Scientist: The site on this bacterial carboxyltransferase domain-containing protein mixes leucines and a proline with aspartates, a histidine and exposed loop backbone. How does a binder cover the greasy parts while satisfying the polar ones?

The target sequence is: MLHVLPGPRDDWFTADALHTLLTEPYTVTPDSDRVGMRLDGPALERARSGELPSEGMVGGALQVPPTGRPILFLADHPVTGGYPVIAVVRREDLGAAAQARPGDALHFRLA

The starting 87-residue minibinder is: SLLVEREIEKVTKEAVALMKNKGIKEEEINPENIKEIFRIRLKKGFESYDELVSFGEKLAAKKGMDSRMALIILIMFIKLQRRLRNQ

Colleague: All the structures and binding changes here are computed, not measured. The binder's helix 1 lies against target Ala15, Asp16 and His19, helix 3 meets target Leu5, Pro6 and Ala111, and helix 4 spans the site. Each round makes one swap in the baseline, the best design so far.

Scientist: Would ordering L71V give me a better binder than I have now?

Colleague: No, it is predicted to be far worse. Binder Leu71, on helix 4, rests against target His19, and with valine no reliable bound arrangement emerges. Valine is shorter and less suited to a helix, and either could matter.

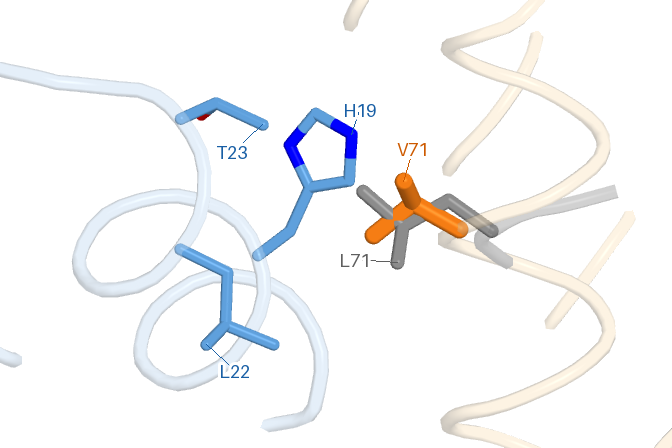
L71V is shown with target His19, Leu22 and Thr23, the old side chain in gray, the new in orange and the target residues in blue. The close-ups each come from a single predicted structure, whose polar contacts are dashed; a bond that most other predictions lack is treated as absent in the text.

Scientist: Does K22Q give better affinity than the baseline has?

Colleague: No, much poorer predicted affinity. Binder Lys22, on helix 1, forms a salt bridge with target Asp16 and leans on His19. Glutamine is polar but neutral, so the missing charge may be why this variant cannot be placed with confidence.

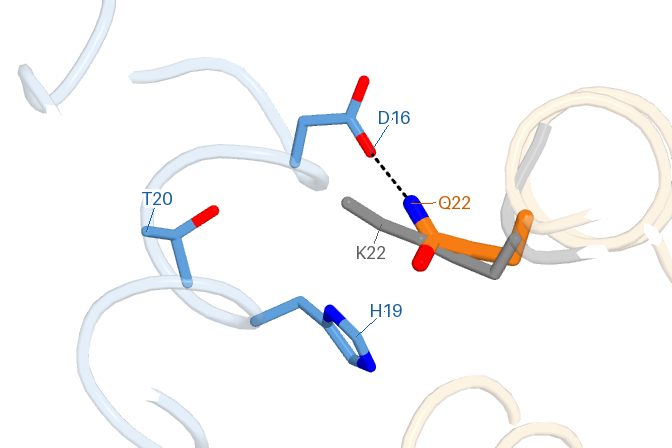
K22Q is shown with target Asp16, His19 and Thr20.

Scientist: How would you describe the impact of I75T on binding?

Colleague: Strongly negative, by prediction. Binder Ile75, on helix 4, nestles among target Ala15, Leu18, His19 and Leu22. Threonine leaves the complex uncertain, probably because a smaller side chain bearing a hydroxyl suits this largely nonpolar patch poorly.

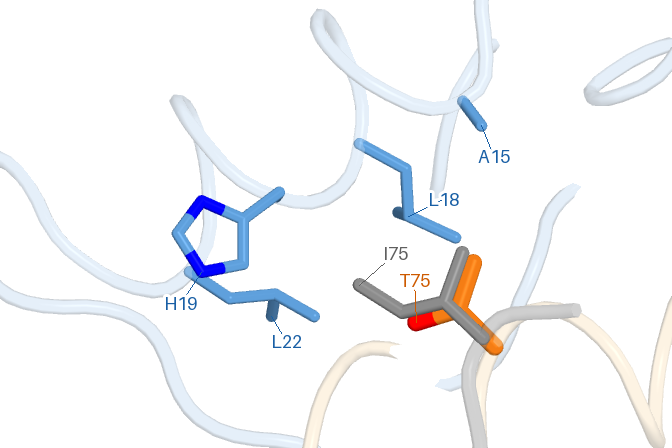
I75T appears among target Ala15, Leu18, His19 and Leu22.

Scientist: Should L18S be considered a downgrade?

Colleague: Yes, a large predicted downgrade. The binder's own Leu18, on helix 1, covers target Ala15 and Asp16. Serine is presumably too small and polar to replace that cover, and no convincing docking remains.

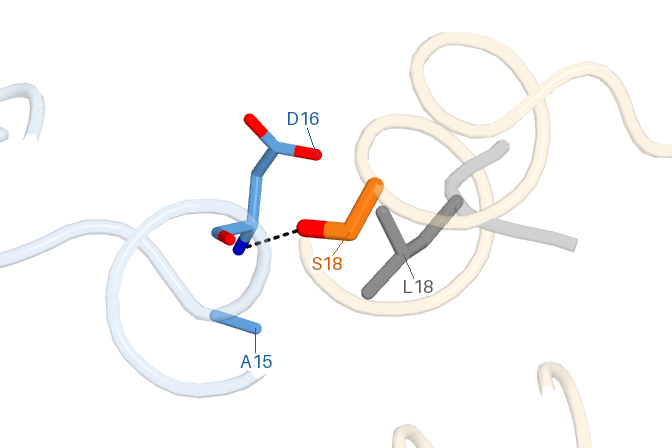
L18S appears beside target Ala15 and Asp16.

Scientist: Is Y49M a favourable change for binding?

Colleague: Yes, it is predicted to be favourable, and it joins the baseline. Binder Tyr49, on helix 3, lies against target Leu5 and Pro6. Methionine keeps both and also reaches target Leu110, suggesting that a flexible chain fits these strands better than a rigid ring. Elsewhere, binder Arg82 gains a hydrogen bond to the backbone of target Pro6, while binder Ile78 loses its packing on that proline.

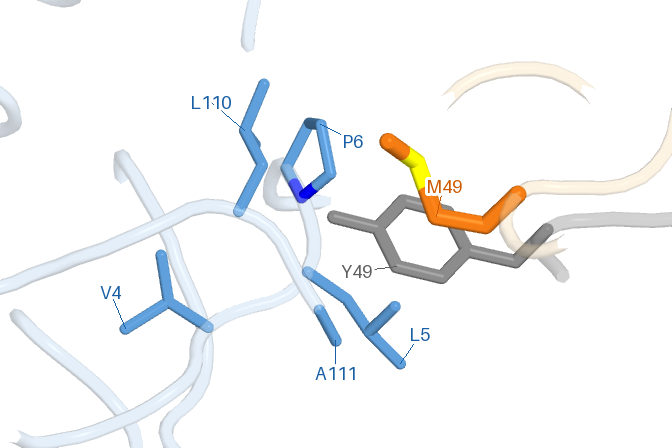
Y49M is shown with target Val4, Leu5, Pro6, Leu110 and Ala111.

Scientist: Does the D50E variant still hold onto the target as well as before?

Colleague: Yes, about as well in the prediction, so the baseline keeps Asp50. That helix 3 residue only grazes target Ala111, and glutamate finds no lasting partner. Binder Leu71 picks up target Leu22 while binder Arg82 loses its bond to target Pro6, changes that may offset each other.

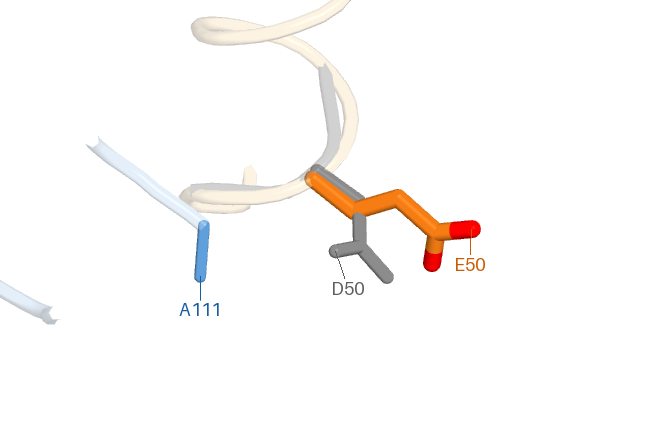
D50E appears near target Ala111.

Scientist: Would N21Y give me a better binder?

Colleague: No, a worse one is expected. Binder Asn21, on helix 1, hardly reaches target Asp16, whereas tyrosine presses against it. More contact need not help: the ring may shield that carboxylate from water without compensating its charge.

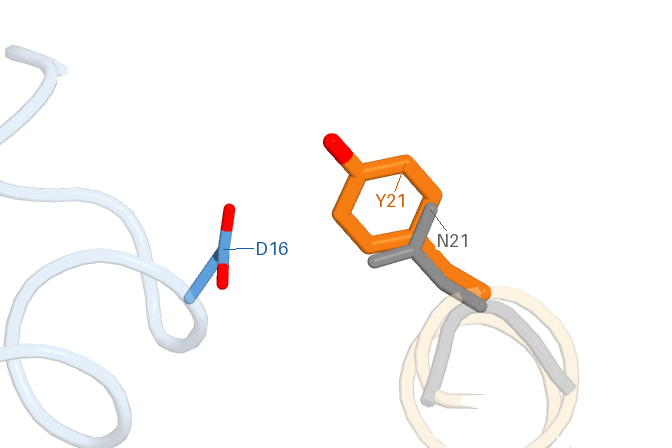
N21Y is shown beside target Asp16.

Scientist: Does K22L improve affinity over the baseline?

Colleague: No, computed affinity is far poorer, with no dependable bound structure. Leucine could in principle imitate the lysine's packing on target His19, but it cannot form the salt bridge to Asp16.

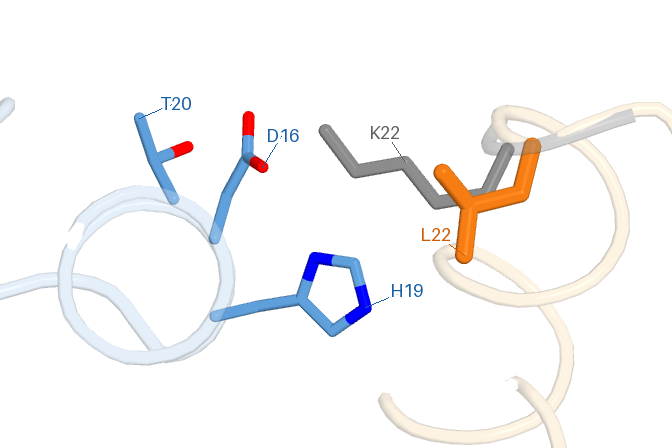
The K22L variant is laid onto the earlier design's pose, with target Asp16, His19 and Thr20.

Scientist: What is the impact of E57K?

Colleague: Positive, the prediction says, and it is carried forward with Met49. Binder Glu57, on helix 3, has no persistent target contact, while lysine just brushes target Ala111. A positive charge may suit the end of the target chain, but the contacts alone don't explain the gain. Indeed, binder Met49 loses target Leu110, and binder Lys79 and Arg82 lose hydrogen bonds to the backbone of target Asp10 and Pro6, respectively.

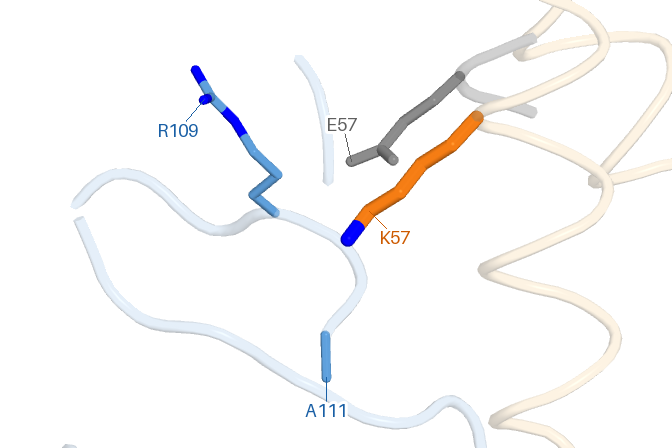
E57K appears with target Arg109 and Ala111.

Scientist: Is L74W a downgrade from this baseline?

Colleague: Yes, a steep one as modelled. Binder Leu74, on helix 4, sits against target Leu110. Tryptophan keeps that contact and adds target Pro6, but its bulky ring may keep the surrounding surfaces from seating well.

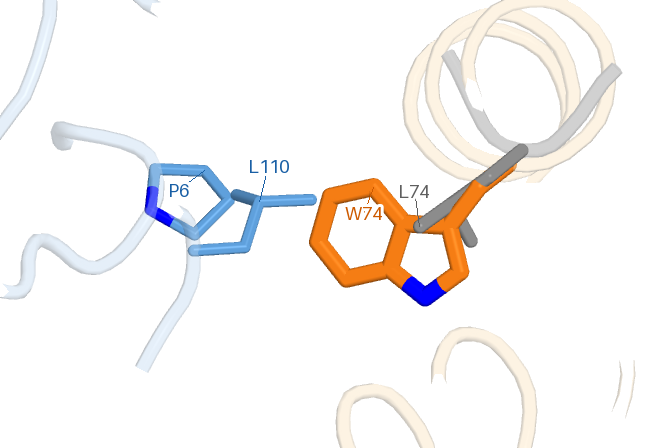
L74W is shown with target Pro6 and Leu110.

Scientist: With Lys57 now in the binder, is D50E favourable?

Colleague: Yes, it is predicted to be highly favourable, and Glu50 enters the baseline. Here aspartate has no stable contact, whereas glutamate, one methylene longer, packs against target Leu5, although binder Leu74 loses target Leu110. The same swap was neutral earlier, so Lys57 may alter how helix 3 sits and make the extra reach useful.

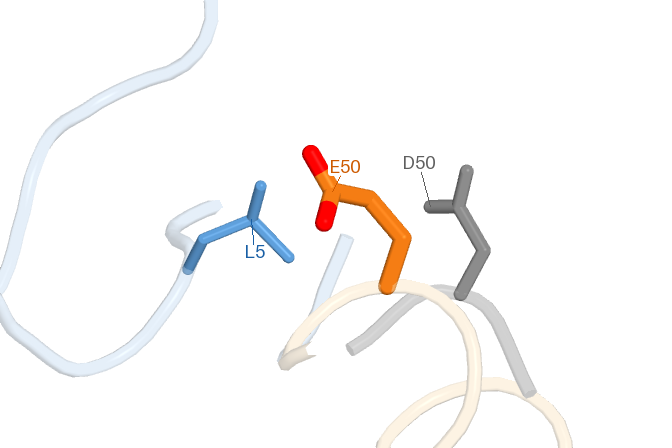
D50E appears beside target Leu5.

Scientist: Does the K22S variant hold on as well as the baseline?

Colleague: No, its predicted hold is far weaker, and its placement is unsettled. Serine has neither the charge that pairs binder Lys22 with target Asp16 nor the length to lie along target His19.

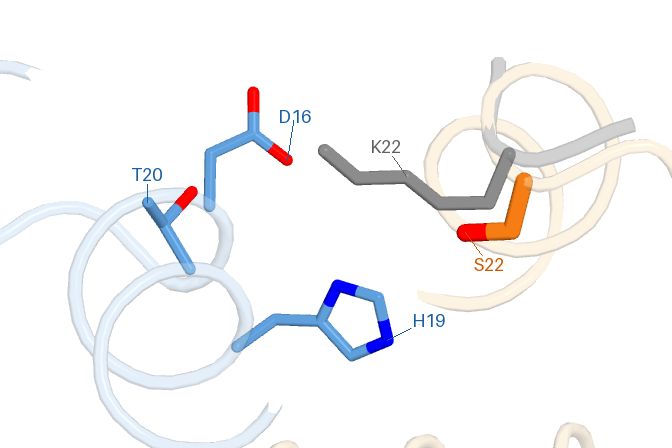
K22S is shown with target Asp16, His19 and Thr20.

Scientist: Would ordering K22M get me a better binder?

Colleague: No, a far worse one is predicted, again without a trustworthy complex. Methionine approximates lysine's long, unbranched shape but is uncharged. That points to the salt bridge with target Asp16, more than the packing on His19, as what every replacement here lacks.

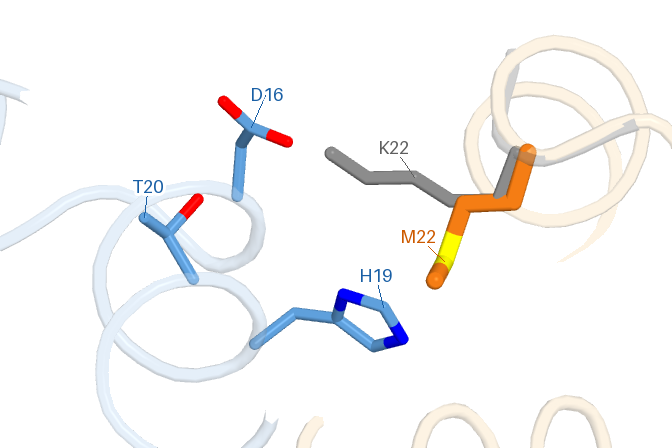
The K22M variant is overlaid on the earlier design's pose, with target Asp16, His19 and Thr20.

Scientist: Does going back to tyrosine, M49Y, give better affinity now?

Colleague: No, modelled affinity is much poorer. Both side chains meet target Leu5 and Pro6, and tyrosine adds Ala111. Binder Val53, Leu74 and Ile75 also gain packing on target Ala111, Leu110 and Leu22, respectively. However, binder Glu50 leaves target Leu5, and binder Lys57 loses the hydrogen bond it makes in this baseline to the backbone of target Ala111. The ring seems to displace contacts worth more than those it adds.

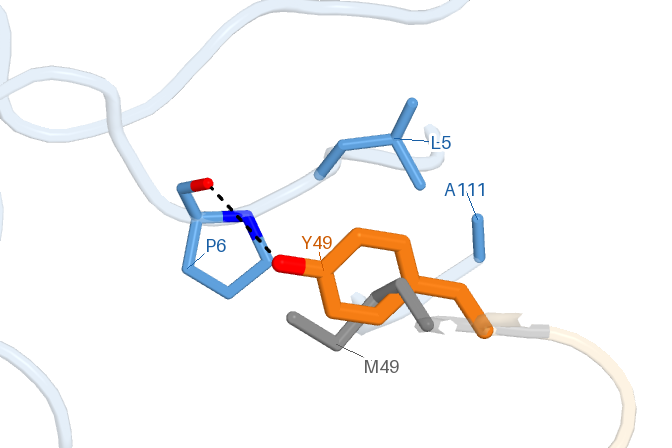
M49Y is shown with target Leu5, Pro6 and Ala111, the old binder laid onto the new pose.

Scientist: How does R82V affect binding?

Colleague: Very negatively, by prediction. Binder Arg82, on helix 4, hydrogen-bonds to the backbone of target Pro8, forms a salt bridge with Asp10 and rests on Asp11. Valine merely skims target Asp10, and binder Leu71 loses target Leu22. This acidic loop apparently needs a long, positively charged hydrogen-bond donor.

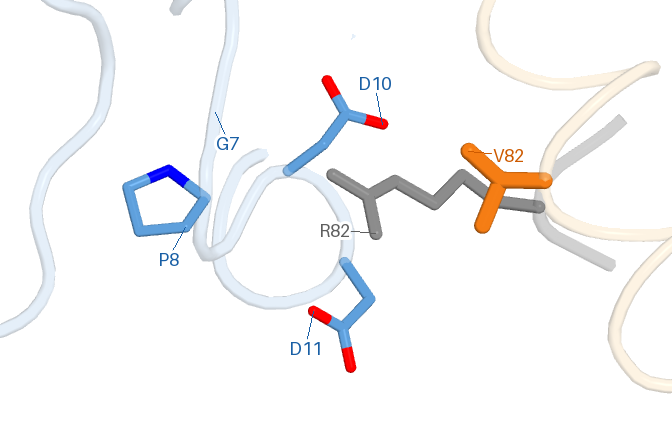
R82V appears with target Gly7, Pro8, Asp10 and Asp11.

Scientist: Should I count I78F as a downgrade?

Colleague: Yes, a large one is expected. Binder Ile78, on helix 4, lightly touches target Pro6 and Asp10, and phenylalanine packs against both. Binder Leu74 and Ile75 gain target Leu110 and Leu22, respectively, but binder Glu50 again loses target Leu5. The ring may act as a wedge that shifts the binder.

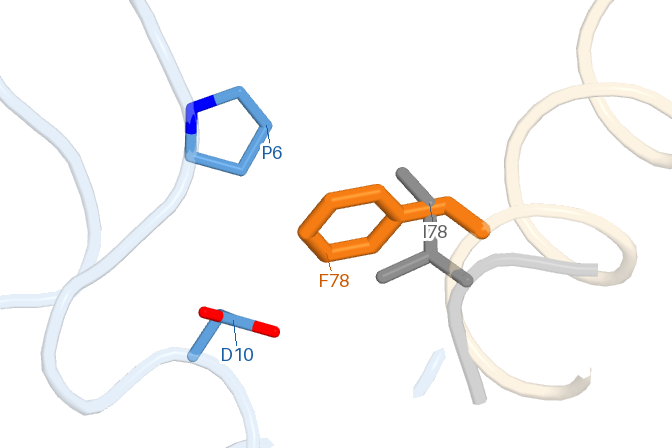
I78F is shown with target Pro6 and Asp10.

Scientist: Is E50W a favourable change?

Colleague: It is computed to be about neutral, so Glu50 stays. Tryptophan makes only glancing contact with target Leu5, where glutamate packs against it. The contacts don't explain why that costs so little.

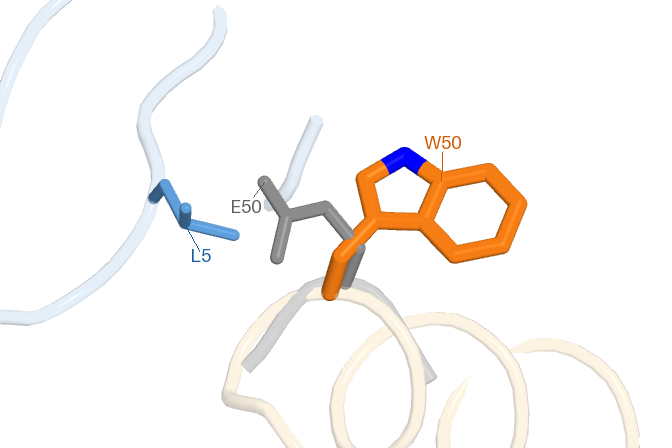
E50W appears beside target Leu5.

Scientist: Which design ranks highest overall?

Colleague: The one carrying Y49M, D50E and E57K, which is predicted to bind far better than the start and has a confidently modelled interface. Its sequence is: SLLVEREIEKVTKEAVALMKNKGIKEEEINPENIKEIFRIRLKKGFESMEELVSFGKKLAAKKGMDSRMALIILIMFIKLQRRLRNQ

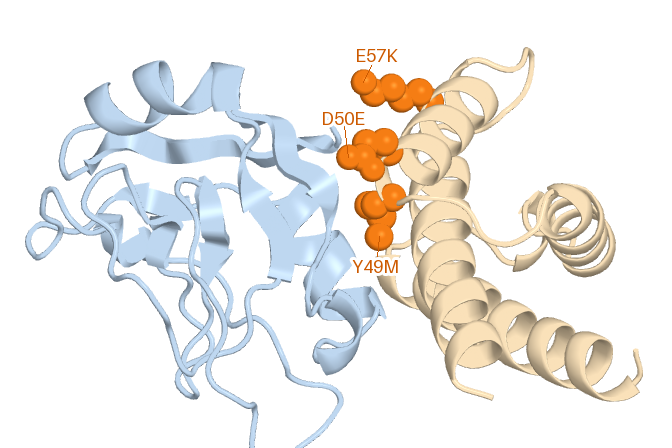
The whole final complex shows the target in pale blue and the binder in pale orange, with binder Met49, Glu50 and Lys57 as orange spheres.

Scientist: So what does this target want from a binder?

Colleague: The predictions favour long, positive side chains facing its aspartates: binder Lys22 at target Asp16, and binder Arg82 at target Asp10. They also favour aliphatic packing from binder Leu18, Leu71 and Ile75 on the target helix bearing Ala15 and His19. Binder Ile72 adds packing on target His19, and binder Lys79 bonds to the backbone of target Asp10 and Phe13, though no swap tests either.

On the binder's helix 3, they favour flexible Met49 against the target strands, where binder Val53 also packs, and Lys57 near target Ala111. With those in place, binder position 50 does much better as glutamate than as aspartate, and about equally well as tryptophan.

They argue against removing the charge at binder position 22 or 82, shrinking 18, 71 or 75, or placing the aromatic rings tried at 21, 49, 74 and 78, where extra contact can come with weaker predicted binding.